User: How does an antibody grip a surface where small hydrophobic side chains lie beside a histidine and charged arginines? The target is an RNA-binding protein from Sphingomonadales.

Target sequence: MASPGAAGSIRLDKLLWYLRFARSRSLAQALIAAGHIRLDGRRVTRASCAVHAGQTLVLPVGERIEVLRLLSLPGRRGPASEAQAHYLRLGPEAPSPPSAAISGEGKAVSRDASDEPME

Starting antibody Fv: VH: EVQLVQSGAEVKKPGSSVKVSCKASGGTFSLSSFSWVRQAPGQGLEWMGGIDLIIGTINYAQKFQGRVTITADESTSTAYMELSSLRSEDTAVYYCARQNFDVNNPEQFLPSWGQGTLVTVSS VL: NFMLTQPHSVSESPGKTVTISCTRSSGDIDFDFVYWYQQRPGSAPTTVIYRDTERPSGVPDRFSGSIDSSSNSASLTISGLKTEDEADYYCQSTDFFRGSWVFGGGTKLTVL

Reply: It must cover nonpolar surface while leaving polar groups a partner or access to water. All structures and outcomes here are computed predictions, with no experimental measurement behind them. HC and LC mark the binder's heavy and light chains, each numbered sequentially.

User: The first round changes HC Thr57 to Tyr in CDR-H2, where threonine grazes target Ala108. Does this improve affinity?

Reply: No, predicted affinity is far poorer, so the start remains the working design. No reliable binding pose emerges. The large ring may not fit, though no contacts confirm that.

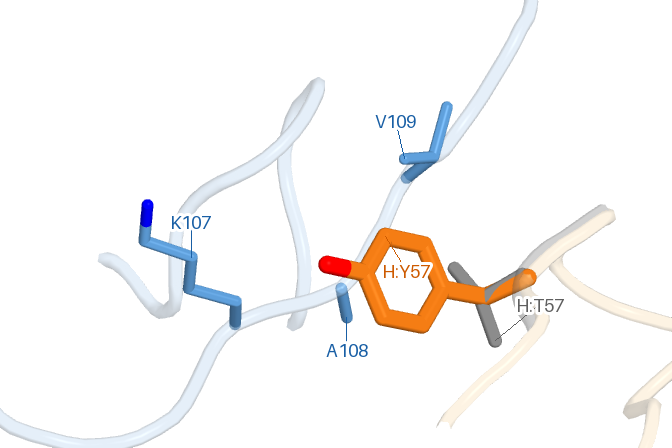
HC Thr57 to Tyr near target Ala108, with the old side chain gray, the new one orange and target residues blue. Only one of the repeated predictions is pictured each time, with dashes for its possible hydrogen bonds; some don't hold up in repeat predictions, and the text doesn't count them.

User: HC Ile55, also in CDR-H2, rests against target His36 and Pro60. Does HC Ile55 to Asp make a better binder?

Reply: No, a far poorer one is predicted, with no dependable placement. Burying a carboxylate against proline probably costs hydration and sacrifices nonpolar contact.

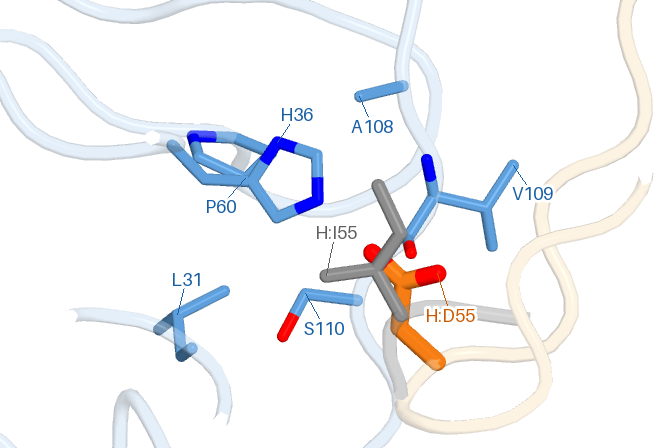
HC Ile55 to Asp beside target Leu31, His36 and Pro60.

User: What would you expect from HC Ile55 to Val with LC Phe96 to Arg? That CDR-L3 phenylalanine nestles among target His36, Arg38, Val58 and Ile65.

Reply: Much weaker predicted binding, and an uncertain pose. Valine shortens the reach toward target His36 and Pro60, while arginine brings positive charge toward target Arg38. Either could be responsible.

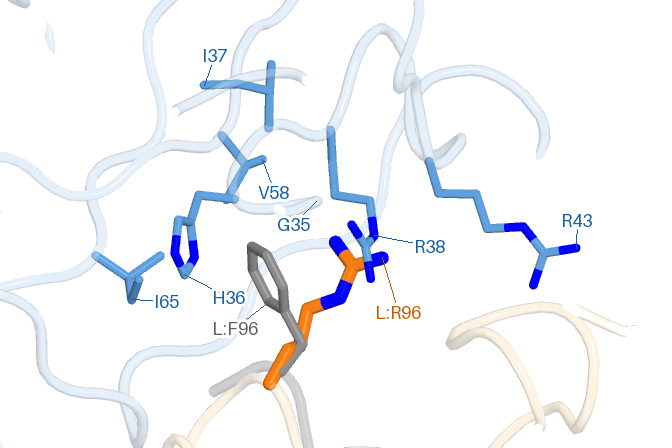
LC Phe96 to Arg among target His36, Arg38, Val58 and Ile65.

User: At those same two contacts, say what HC Ile55 to Thr with LC Phe96 to Asp does to the interaction.

Reply: It greatly loosens the modelled interaction, leaving no trustworthy pose. Aspartate might complement target Arg38, but cannot cover target Val58 and Ile65 as a ring does. Both mutations remove hydrophobic surface, and their effects cannot be separated.

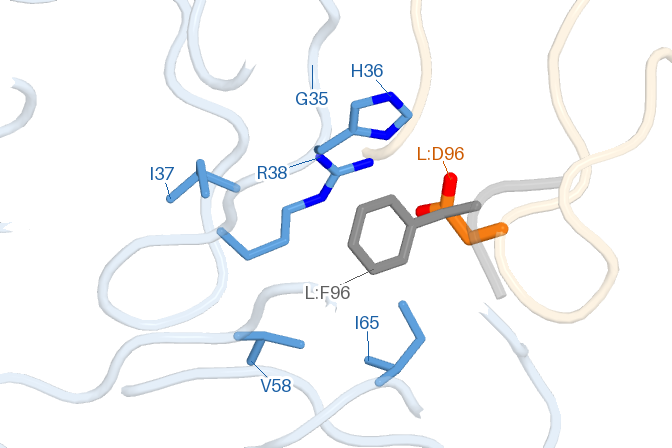
LC Phe96 to Asp among target His36, Arg38, Val58 and Ile65.

User: Is the HC Ile55 to Leu variant, again facing target His36 and Pro60, a tighter or looser binder?

Reply: Tighter in the prediction, and it becomes the working design. The binder repositions, and leucine keeps both contacts while adding target Leu31. Branching farther from the backbone may suit the patch in this setting.

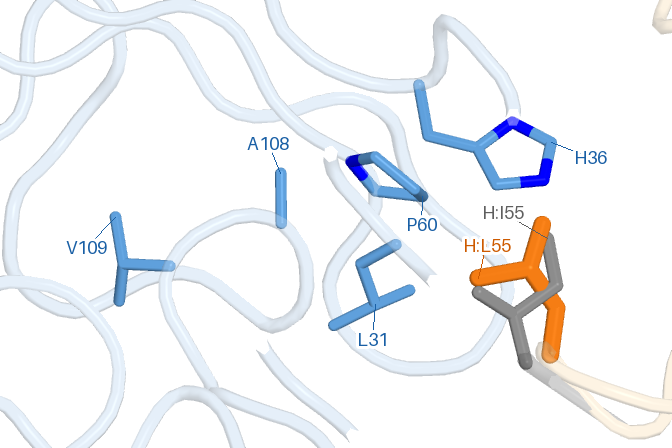
HC Ile55 to Leu beside target Leu31, His36 and Pro60.

User: LC Asp30 in CDR-L1 makes a backbone hydrogen bond with target Arg43. Does LC Asp30 to Gln give better affinity?

Reply: No, computed affinity is far poorer, and the complex has no convincing arrangement. A backbone bond alone does not explain this. Aspartate may shape the loop or attract the nearby arginine.

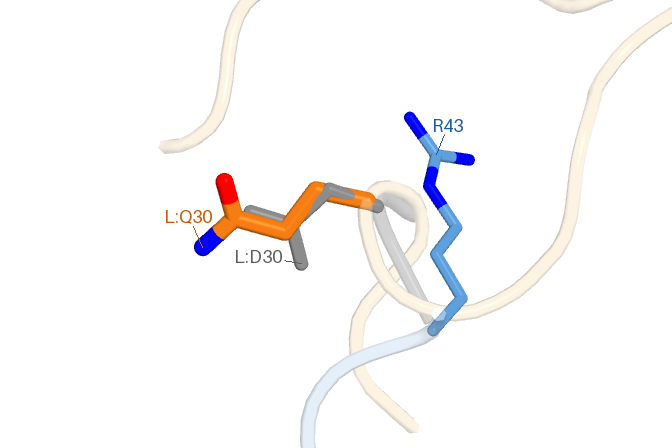
LC Asp30 to Gln near target Arg43.

User: LC Asp52 in CDR-L2 forms a salt bridge with target Arg43. Is the LC Asp52 to Lys version a better binder?

Reply: No, they are predicted to be on par, so aspartate stays. Lysine puts like charges together and the pose moves. LC Asp30 and Asp32 lose their backbone bonds to target Arg43, while LC Phe31 gains one. LC Phe33 also meets target Gly35, and HC Phe101 meets target Ala30. These gains may offset the losses.

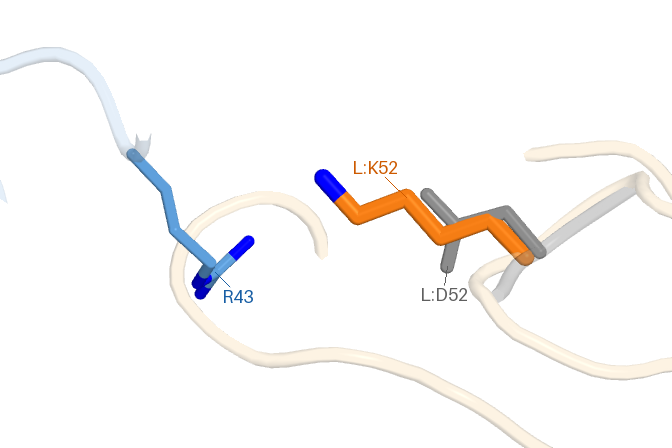
LC Asp52 to Lys near target Arg43.

User: HC Phe109 in CDR-H3 lies against target Ala33. What should HC Phe109 to Gln do to binding strength?

Reply: It is expected to strengthen it, and the mutation is kept. Glutamine only brushes target Ala33, but the binder resettles and HC Phe101 gains contact with target Ala30. Removing the bulky ring may let the loop sit better along this helix.

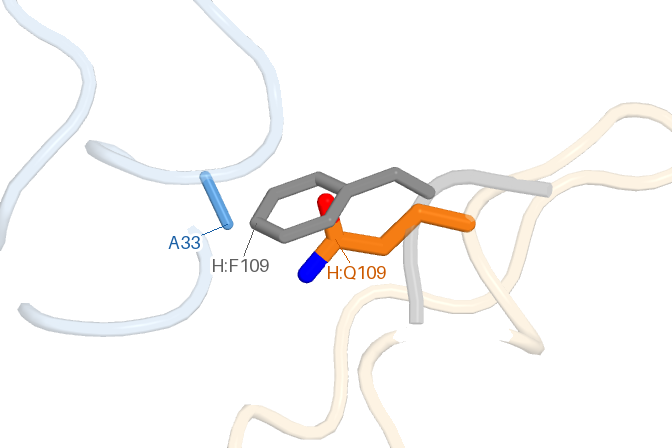
HC Phe109 to Gln near target Ala33.

User: This round pairs HC Ile58 to Thr in CDR-H2 with LC Gly99 to Arg in CDR-L3. Neither original residue touches the target consistently. Say what happens to the interaction.

Reply: The predicted interaction tightens, and both mutations join the working design. In an adjusted pose, LC Arg99 lies against target Glu63 and hydrogen-bonds to the backbone of target Gly62 and Glu63. HC Thr58 just skims that glutamate. Arginine's long reach and hydrogen-bond donors suit exposed loop carbonyls, but neither mutation is tested alone, so the credit stays with the pair.

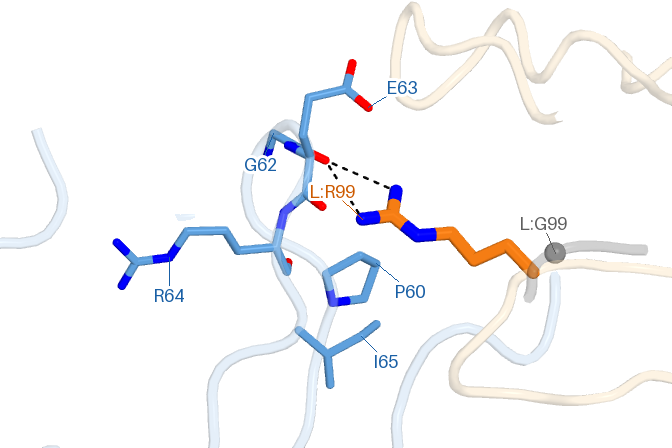
LC Gly99 to Arg beside target Gly62 and Glu63.

User: HC Gln109 makes only glancing contact with target Ala33. Is HC Gln109 to His tighter or looser?

Reply: Neither; modelled affinity is about equal, and glutamine stays. Histidine touches that alanine just as lightly, suggesting that either polar side chain is tolerated without supplying much grip.

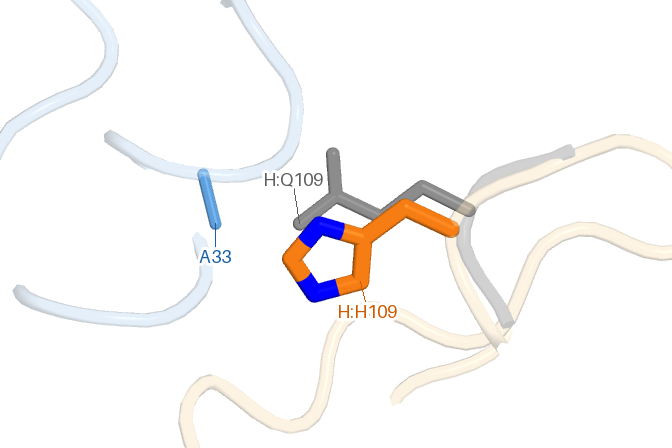
HC Gln109 to His near target Ala33.

User: HC Ile54 in CDR-H2 covers target Ala30 and Leu31, and LC Asp52 pairs with target Arg43. Does HC Ile54 to Leu with LC Asp52 to Asn improve affinity?

Reply: No, predicted affinity is about the same, and neither is kept. Leucine adds target Leu27, while asparagine hardly reaches target Arg43. LC Asp30 now forms a salt bridge with that arginine, and LC Phe97 gains target Ala94 and Pro95. However, HC Phe101 leaves target Ala33, and LC Asp32 loses its backbone bond to target Arg43. The exchanges plausibly cancel.

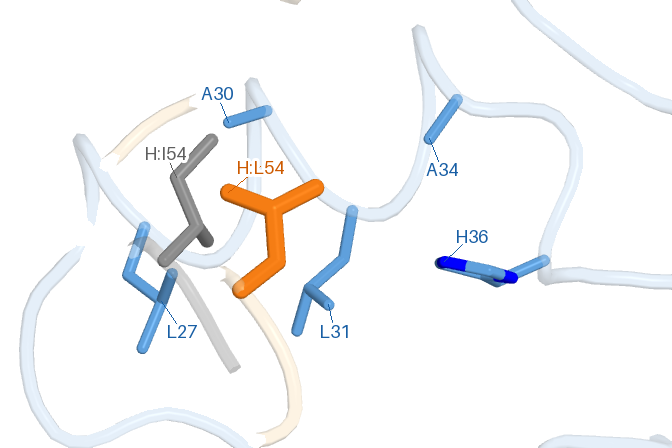
HC Ile54 to Leu beside target Leu27, Ala30 and Leu31.

User: HC Leu55 touches target Leu31, His36 and Pro60. Is the HC Leu55 to Ile version better than the working design?

Reply: No, they are computed to be on par, so leucine stays. Isoleucine gives up target Leu31 and holds the other two. That extra contact therefore cannot fully explain leucine's earlier advantage, which seems to depend on the rest of the binder.

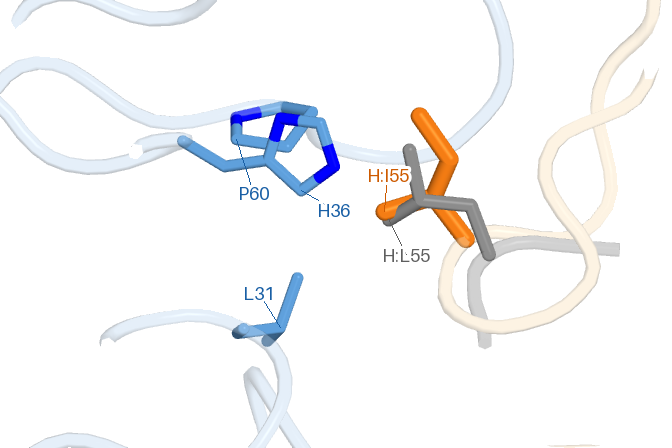
HC Leu55 to Ile beside target Leu31, His36 and Pro60.

User: Against those same three target residues, what would you expect from HC Leu55 to Lys?

Reply: Far weaker predicted binding, so leucine remains. The pose changes, yet lysine touches all three, so the contacts alone do not explain the drop. As with aspartate here, the likely cost is placing a charge in a largely nonpolar patch.

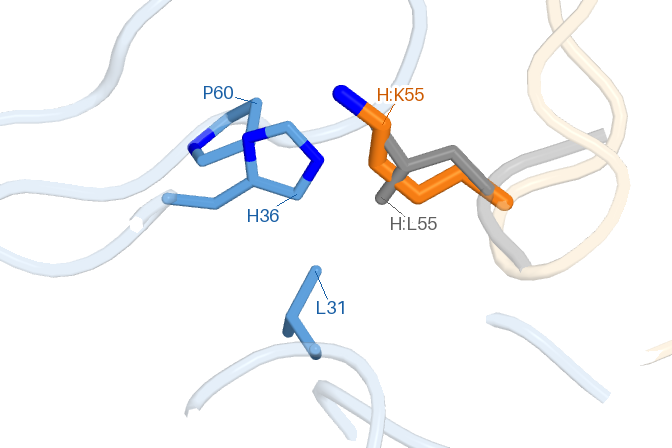
HC Leu55 to Lys beside target Leu31, His36 and Pro60.

User: HC Asp52 in CDR-H2 hydrogen-bonds to target His36. Say what HC Asp52 to Asn does.

Reply: It loosens the predicted interaction and is not kept. The hydrogen bond survives, but the binder shifts and HC Leu55 loses contact with target His36. A charged acceptor may hold the histidine more firmly than a neutral amide does.

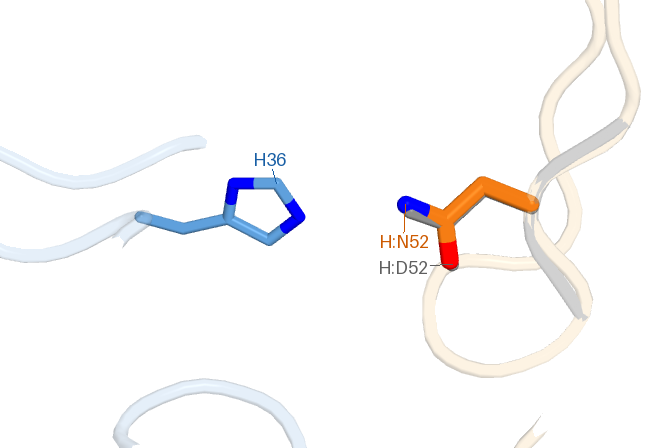
HC Asp52 to Asn near target His36.

User: Which design is best overall?

Reply: The one carrying HC Ile55 to Leu, HC Ile58 to Thr, HC Phe109 to Gln and LC Gly99 to Arg. It is predicted to bind far better than the start, with a confidently modelled interface.

Its sequence: VH: EVQLVQSGAEVKKPGSSVKVSCKASGGTFSLSSFSWVRQAPGQGLEWMGGIDLILGTTNYAQKFQGRVTITADESTSTAYMELSSLRSEDTAVYYCARQNFDVNNPEQQLPSWGQGTLVTVSS VL: NFMLTQPHSVSESPGKTVTISCTRSSGDIDFDFVYWYQQRPGSAPTTVIYRDTERPSGVPDRFSGSIDSSSNSASLTISGLKTEDEADYYCQSTDFFRRSWVFGGGTKLTVL

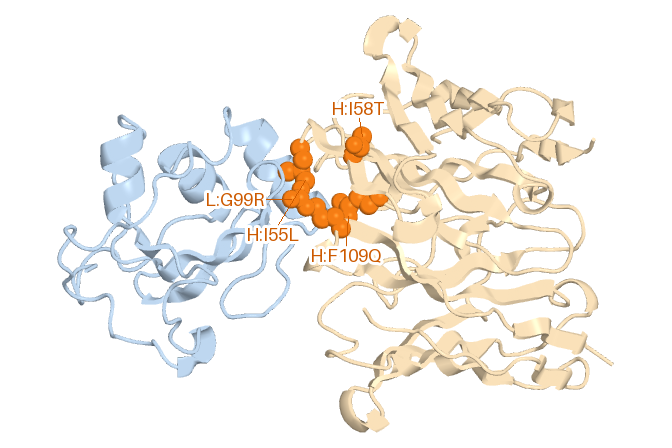
The whole final complex, with the target pale blue, the binder pale orange and side chains that differ from the start as orange spheres.

User: What does this target want from a binder?

Reply: The predictions favor hydrophobic cover around target His36, bordered by polar partners. That means leucine or isoleucine at HC 55, an aliphatic neighbor at HC 54, and aspartate at HC 52 to bond with the histidine. LC Phe96 covers target His36, Arg38, Val58 and Ile65, though its replacements come only in paired mutations.

Along the target helix, HC Phe101 and Val103 supply nonpolar contact, while HC 109 favors glutamine or histidine. Target Arg38 and Arg43 meet the acidic and aromatic stretch from LC Asp30 to Phe33, with LC 52 more forgiving. LC Arg99, favored together with HC Thr58, engages the loop at target Gly62 and Glu63.

The predictions argue against either charge at HC 55, tyrosine at HC 57, glutamine at LC 30, asparagine at HC 52 and, less certainly, a charged residue at LC 96.